# Tuning a minibinder against a Prevotella START-like protein

The target is a START-like domain-containing protein from Prevotella.

Target sequence: MSRKIELEYELKTHSGSAVWTLISTPIGMMKWLADEVTLEGETATFVWGDPLREHDTHTATVIEMVKNSHIRLHWDSSDSDAYWEIRMFHSEIAGNYHLAVTDFTEDDEPEDLVRIWDQNIDRLHRITGV

Starting binder: QPSEAQIEAVREWAEAIYSQFSPPQKKLFLSYMRRAREGGSLSEVLDEPEEQFSDEQIDVFILWFLLSN

Here is the predicted structure of the unmutated complex.
């Protein structure tokens, strides 16, 4: 049985357009999420590692993509209802954006997946300043 | 890293849209690109008013910046 994790991260930016581009486009996602990304039709492909050496390739089906709101994927290798989702929303008080991440793990140690997301978000901050 | 095909597709699209900017929009766009390059932060530049550009024009700026940096 897969285990759901839900994480929330605060960004510095007040630009919804910048956040949406970074979470929903291959060019944007390649800055912080994966080494290679393609998005053709409803199929997303993610590559981690050097394609000329050891690497991981994962394909997913885009379940939902709503501009300035969220992207939800289902990994093609998964037989369960597990999904991967990044949702953006605006802070009414501070005026900046937040990301809400939903992901699933089969591990008894969900902290490994949390650590991966913390690292992804650290890269997002460092590379783009958001 | 983006492939050359991904880069070229975005560049062709962006140049087509940019060619339709008014002279004041072109001047402002180039100023934003310069400031983003010098500051290294998309956040700092895009926190200024975006009302001078349509949504599609803002997308050009963001994707062009990401390709260039």
């Amino acid at each position: 049985m897969s285990r759901k994790i839900e994480l929330e991260y605060e960004l510095k930016t007040h630009s919804g357009s910048a956040v949406w581009t970074l979470i929903s486009t291959p060019i944007g996602m390649m800055k912080w999420l994966a080494d290679e990304v393609t998005l053709e039709g409803e199929t997303a492909t993610f590559v981690w590692g050097d394609p000329l050496r050891e690497h991981d390739t994962h394909t997913a089906t885009v379940i939902e993509m709503v501009k300035n709101s969220h992207i939800r994927l289902h990994w093609d290798s998964s037989d369960s209802d597990a999904y991967w989702e990044i949702r953006m929303f605006h802070s009414e008080i501070a005026g900046n954006y937040h990301l809400a991440v939903t992901d699933f793990t089969e591990d008894d140690e969900p902290e490994d997946l949390v650590r991966i997301w913390d690292q992804n978000i650290d890269r997002l901050h460092r590379i783009t300043g958001v | 890293q983006p492939s050359e095909a991904q880069i070229e597709a975005v560049r062709e699209w962006a140049e087509a849209i940019y060619s339709q900017f008014s002279p004041p929009q072109k001047k402002l766009f180039l100023s934003y690109m310069r400031r983003a390059r010098e500051g290294g932060s998309l956040s700092e530049v895009l926190d200024e008013p975006e009302e001078q550009f349509s949504d599609e024009q803002i997308d050009v700026f963001i994707l062009w910046f990401l390709l260039s940096n």

Every structure and binding outcome here is a computed prediction, and none has been measured.

## 1. P2M+I58Q

The binder's Pro2 rests against the target's Ile27 and Met30, while its Ile58 grazes the target's Ser17. Would P2M+I58Q be predicted to bind less well than the incumbent, our best design so far?

Yes, less well, and no reliable pose emerges. Losing proline's rigid ring may matter, but the swaps can't be separated.

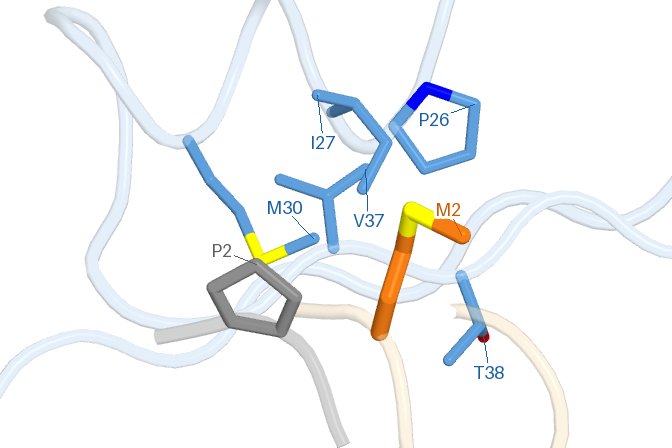
P2M overlaid on the earlier pose near Ile27 and Met30, with the old side chain gray, the new one orange and target residues blue. These views use one predicted model apiece and draw its polar contacts as dashes; the discussion ignores those that don't recur across predictions.

## 2. Q1L

The binder's Gln1 makes a backbone-to-backbone hydrogen bond with the target's Asp35. How should Q1L rank in predicted binding?

Below the incumbent, with its placement uncertain. Leucine has the same backbone groups, so that bond doesn't explain the drop.

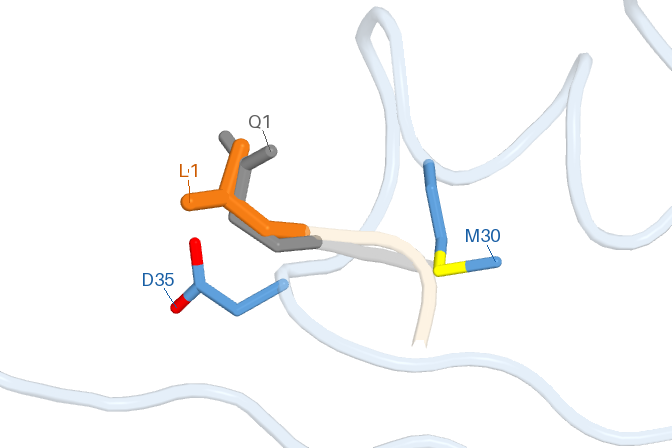
Q1L beside the target's Met30 and Asp35.

## 3. P2V+L66R

Pro2 touches the target's Ile27 and Met30. Leu66, in the binder's third helix, packs against the target's Leu22 and Lys31 and hydrogen-bonds to Lys31 through backbone. What is the expected effect of P2V+L66R?

Strongly unfavourable, with no dependable pose. Arginine's positive charge probably suits neither a leucine nor a lysine neighbour, though P2V may contribute.

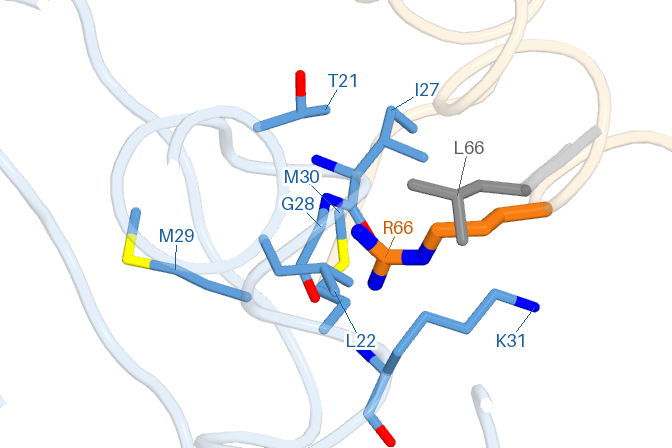
L66R overlaid on the earlier pose near the target's Leu22 and Lys31.

## 4. Q1N+D47E+L66T

The binder's Gln1 bonds to the target's Asp35, Asp47 leans on and hydrogen-bonds to its His14, and Leu66 meets its Leu22 and Lys31. Would Q1N+D47E+L66T weaken predicted binding?

Yes, greatly, and the complex is uncertain. Short, polar threonine may be a poor substitute for leucine, but it is only one suspect.

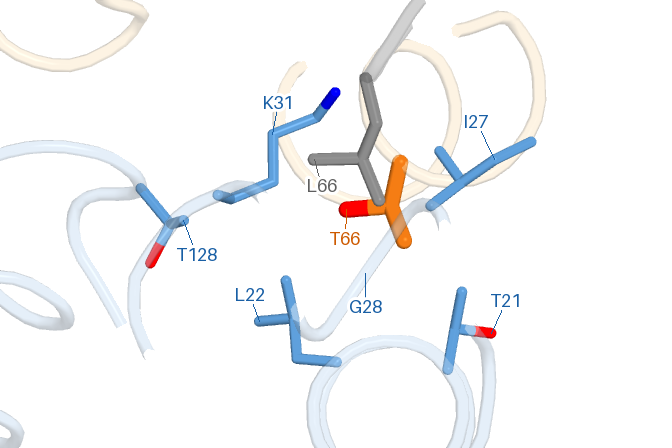
L66T with the target's Leu22, Ile27 and Lys31.

## 5. L63M

Leu63, in the binder's third helix, lies against the target's Thr21 and Ile27. Where should L63M rank in modelled binding?

Far above the incumbent, which it replaces. Methionine touches the same residues, so the contacts alone don't explain the gain. Its longer, unbranched, flexible chain may fit this hydrophobic patch more snugly.

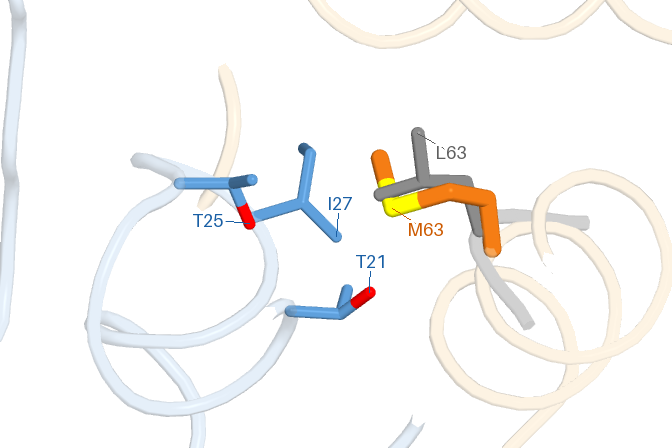
L63M among the target's Thr21, Thr25 and Ile27.

## 6. P2G+Q6V+I62V

Pro2 sits on the target's Ile27 and Met30, Gln6 hydrogen-bonds to its Val37 backbone, and Ile62 covers its Ser17, Ala18 and Thr21. What does P2G+Q6V+I62V do to predicted binding?

It suffers badly, and no convincing pose appears. Every side chain shrinks and one loses its polar amide, so the blame could be shared.

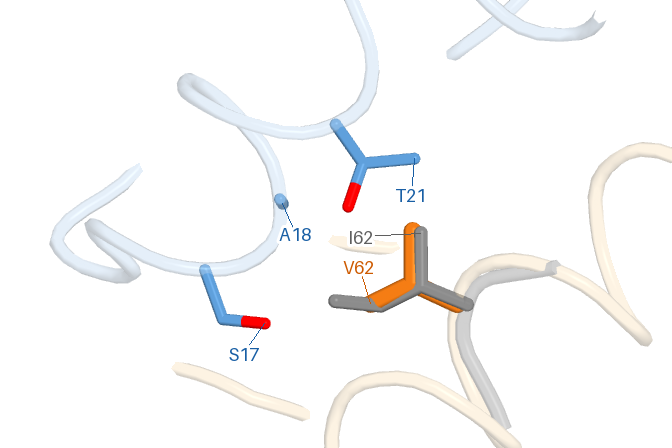
I62V facing the target's Ser17, Ala18 and Thr21.

## 7. L42I+D59P

The binder's Leu42 pairs backbones with the target's Thr128 and packs against Val130. In this incumbent, Asp59 only brushes the target's Ser17, Thr21 and Lys67. Would L42I+D59P be expected to bind less well?

Yes. Ile42 keeps the backbone bond but packs on Thr128 instead. The third helix gains some contacts and loses others, including Met63's with the target's Thr21. Proline may distort that helix, though neither swap is tested alone.

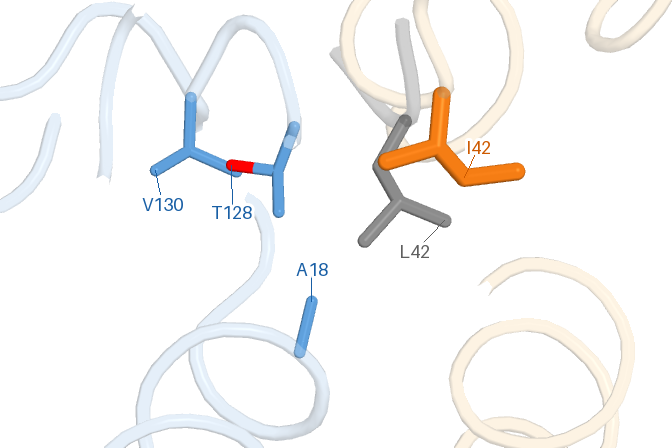
L42I near the target's Thr128 and Val130.

## 8. Q6V

Gln6, in the binder's first helix, hydrogen-bonds to the backbone of Val37, in a target strand. How should Q6V rank in predicted binding?

Far below the incumbent. Val6 makes no lasting contact, and new packing between the binder's Val10 and the target's Ile27 doesn't compensate. The strand probably needs a long polar side chain to reach its backbone, and valine is neither.

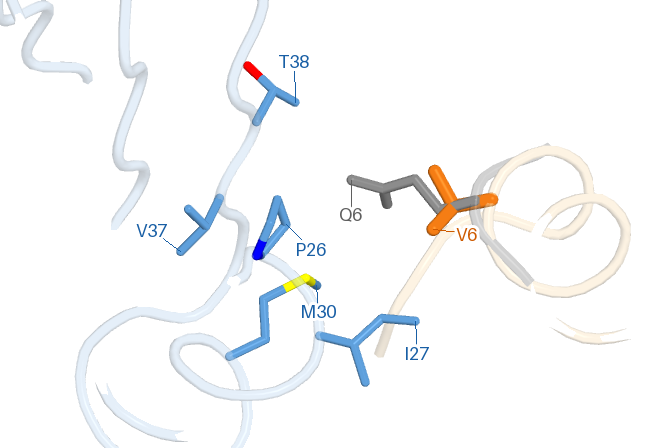
Q6V near the target's Met30, Val37 and Thr38.

## 9. S3K+Q6V+D59S

The binder's Ser3 has no steady partner, Gln6 bonds to the target's Val37, and Asp59 skims the target's surface. What is the computed effect of S3K+Q6V+D59S on binding?

Very unfavourable, with no trustworthy pose. Q6V could account for this alone, so we learn little about its companions.

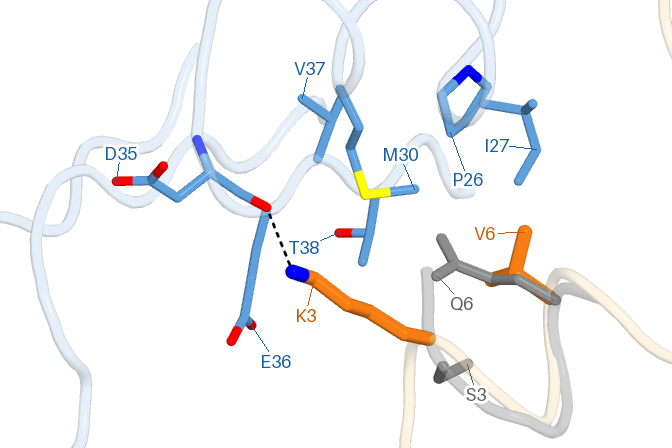
Q6V and S3K near the target's Met30, Asp35 and Val37.

## 10. P2G

Pro2 packs against the target's Ile27 and Met30. Would P2G alone lower predicted binding?

Yes. Gly2 merely grazes the target's Thr38, and Gln1 loses its bond to Asp35. Gln6 moves from the target's Val37 backbone to that of Leu39, while the binder's Ile7 reaches Ile27. Removing the ring seems to let this end shift, leaving Met30 without its packing partner.

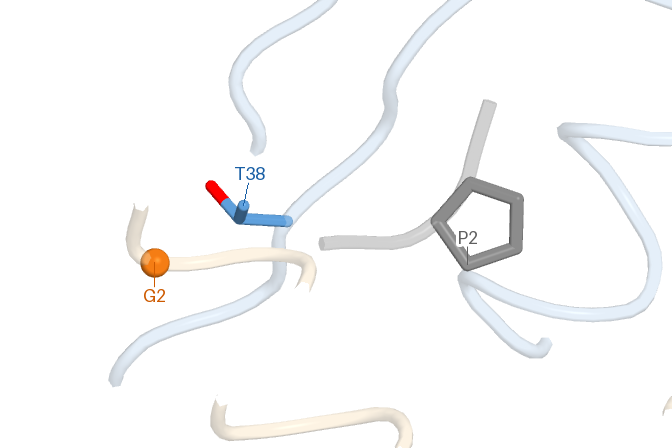
P2G by the target's Thr38, with the old binder overlaid on the new pose.

## 11. P2G+S41N

Pro2 rests on the target's Ile27 and Met30, and the binder's Ser41 lightly touches its Thr128 and Gly129. Where should P2G+S41N rank in expected binding?

About level with the incumbent, which stays. Gln6 again shifts to the target's Leu39, and Asn41 touches as lightly as serine did. S41N appears to offset the glycine's cost, but the contacts don't show how.

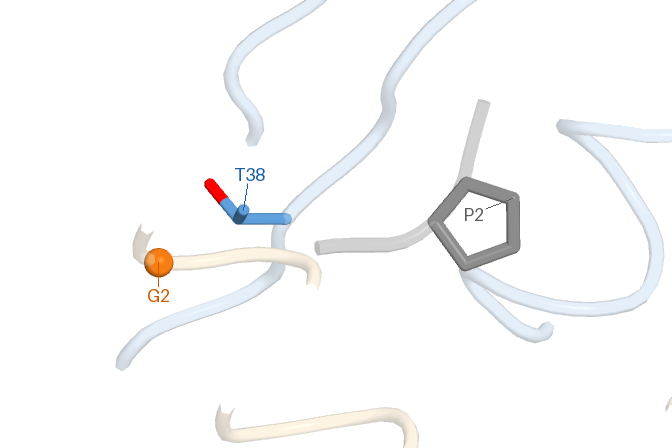
P2G near the target's Thr38, with the old binder superimposed on the new pose.

## 12. L66A

The binder's Leu66 packs against the target's Leu22 and Lys31, with a backbone bond to the latter. How does L66A affect predicted binding?

It falls sharply, and the pose becomes uncertain. Alanine leaves the backbone intact, so the missing hydrophobic bulk is the likely cause. That also fits the designs carrying arginine or threonine here.

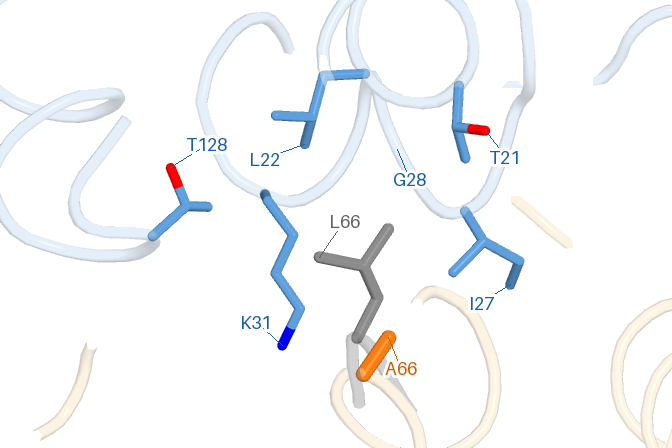
L66A overlaid on the earlier pose by the target's Leu22 and Lys31.

## 13. P2G+S3K+I7E

Pro2 contacts the target's Ile27 and Met30, while Ser3 and Ile7, in the binder's first helix, have no stable partners. Would P2G+S3K+I7E be predicted to bind less well?

No, better, and it becomes the incumbent. Gly2 makes no steady contact, but Lys3 packs on the target's Met30, and Glu7 and Val10 on its Ile27. Met63 also reaches the target's Thr25. Gln1's bond goes, while Gln6 keeps its bond to Val37.

The carbon stems of lysine and glutamate plausibly cover what proline vacated, leaving their charges in water. Neither swap can be credited alone.

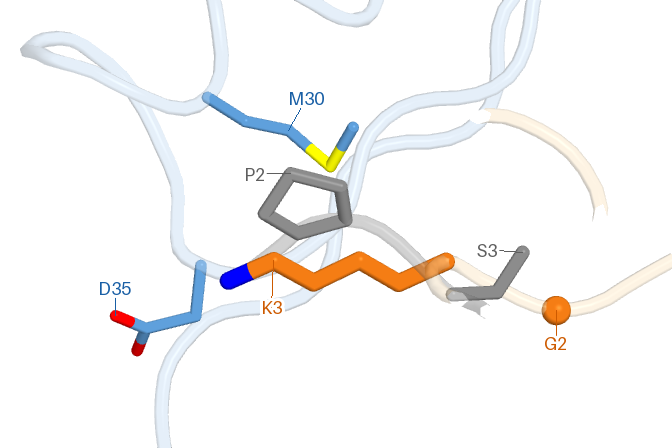
P2G and S3K near the target's Met30 and Asp35, with the old binder overlaid on the new pose.

## 14. S41N+S43A+L66A

The binder's Ser41 brushes the target's Thr128 and Gly129, and Ser43 touches Thr13 and bonds to the Gly129 backbone. Leu66 now meets the target's Leu22, Ile27 and Lys31. How should S41N+S43A+L66A rank in modelled binding?

Far below the incumbent, without a reliable pose. L66A is the likeliest cause, though losing Ser43's hydroxyl could add to it.

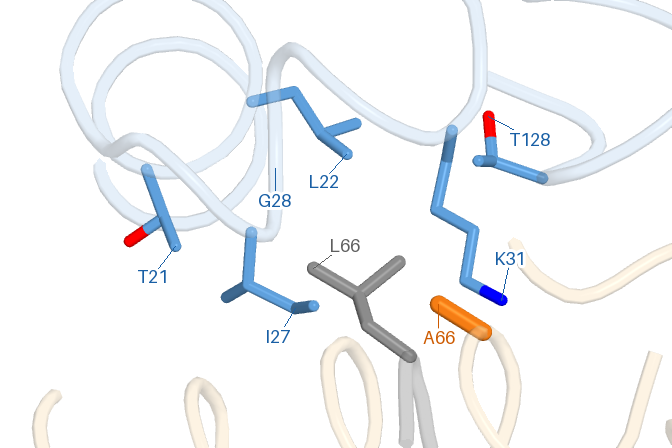
L66A among the target's Leu22, Ile27 and Lys31.

## 15. V10T+I62V+L66A

Val10 touches the target's Ile27, Ile62 covers its Ser17, Ala18 and Thr21, and Leu66 meets its Leu22, Ile27 and Lys31. What is the predicted effect of V10T+I62V+L66A?

Binding suffers heavily, and the placement is unresolved. Each swap removes hydrophobic surface, but L66A masks whatever the others do.

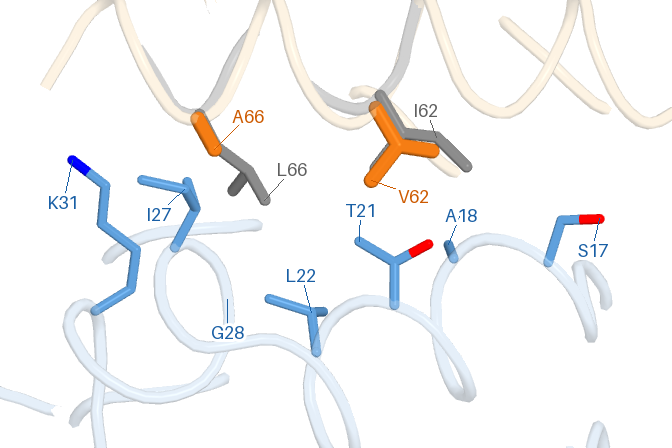
L66A and I62V overlaid on the earlier pose near the target's Ala18, Thr21, Leu22 and Lys31.

## 16. Q6V+L66A

Gln6 holds the target's Val37 backbone, and Leu66 packs against its Leu22, Ile27 and Lys31. Would Q6V+L66A be expected to bind less well?

Yes, far less well, with no credible pose. Each swap was costly alone, and the remodelled first helix apparently cannot make up for both.

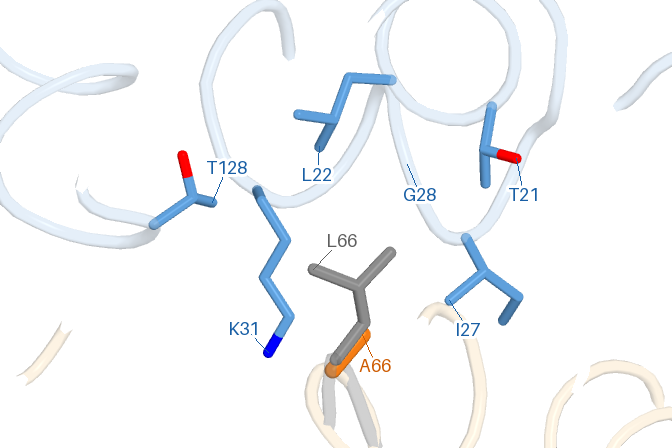
L66A on the earlier pose beside the target's Leu22, Ile27 and Lys31.

## 17. D47F+N69K

The binder's Asp47 packs against and hydrogen-bonds to the target's Thr13 and His14. Its terminal Asn69 now only grazes the target's Lys31. Where should D47F+N69K rank in predicted binding?

Above the incumbent, so both swaps carry forward. Phe47 has no steady contact, but Lys69 packs on the target's Lys31 and Ile127 and bonds to the Ile127 backbone. The binder's Ser41 gains a bond to the target's Gly129, and Leu46 reaches its His14. Lysine's reach is an appealing explanation, although the swaps are never separated.

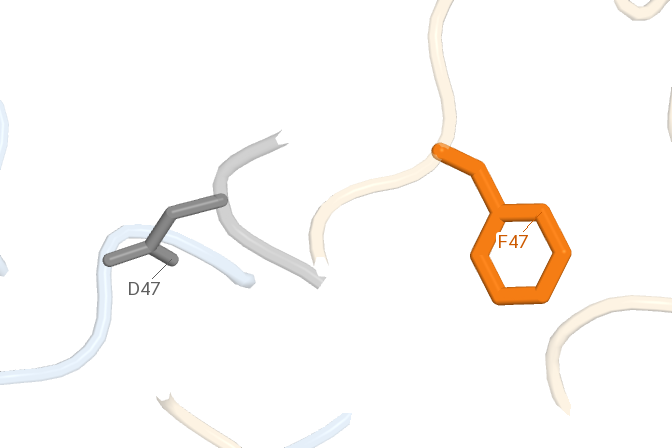
D47F with the old binder overlaid on the new pose and no target residue close enough to draw.

## 18. Y32L+V60I

Neither Tyr32, in the binder's second helix, nor Val60, in its third, steadily contacts the target. What does Y32L+V60I do to computed binding?

It drops steeply. Neither new residue engages the target, and the binder's Ser43 even regains contact with the target's Thr13, so the contacts offer no explanation. The binder's own packing may be disturbed.

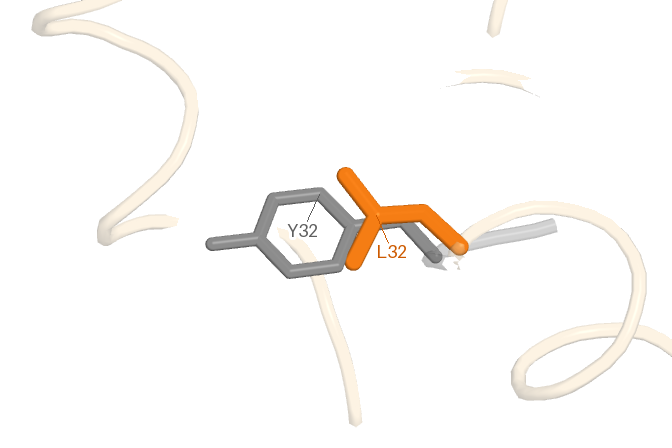
Y32L, with no target residue near enough to draw.

## What this target wants

The best is design 17, carrying P2G+S3K+I7E+D47F+L63M+N69K. It is predicted to bind far better than the start, with a confidently modelled interface.

Final binder: QGKEAQEEAVREWAEAIYSQFSPPQKKLFLSYMRRAREGGSLSEVLFEPEEQFSDEQIDVFIMWFLLSK

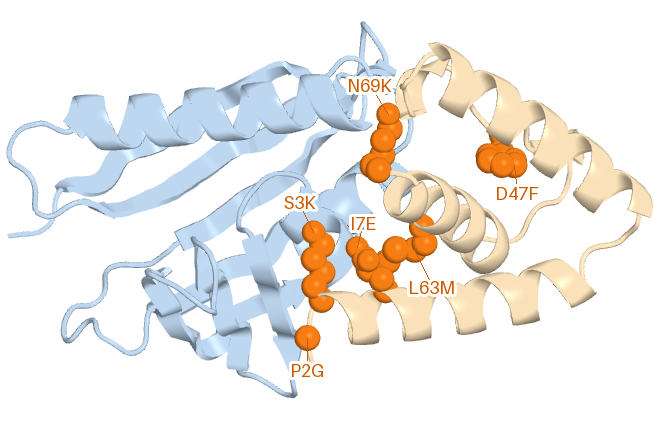
The final complex, with the target pale blue, the binder pale orange and side chains changed from the start as orange spheres.

The predictions favor a hydrophobic third helix against the target's Ser17 to Lys31 stretch. Methionine at binder position 63 and leucine at 66 have the clearest support. Ile62 packs alongside them, though it is never changed alone.

In the first helix, they favor glutamine at 6, reaching the target's Val37 backbone. Lys3, Glu7 and Val10 cover the target's Met30 and Ile27, and without such cover Pro2 seems worth keeping.

Near the target's C-terminus, the favored design bonds to backbone: Ser41 and Ser43 to Gly129, Leu42 to Thr128, and the long Lys69 to Ile127. The binder's Leu46 adds packing against the target's His14 and Ser15.

The predictions argue against valine at 6, small or polar residues at 66, and leucine at 1. They also counsel caution with proline in the third helix, and with changing Tyr32 and Val60 together, even though neither holds a target contact.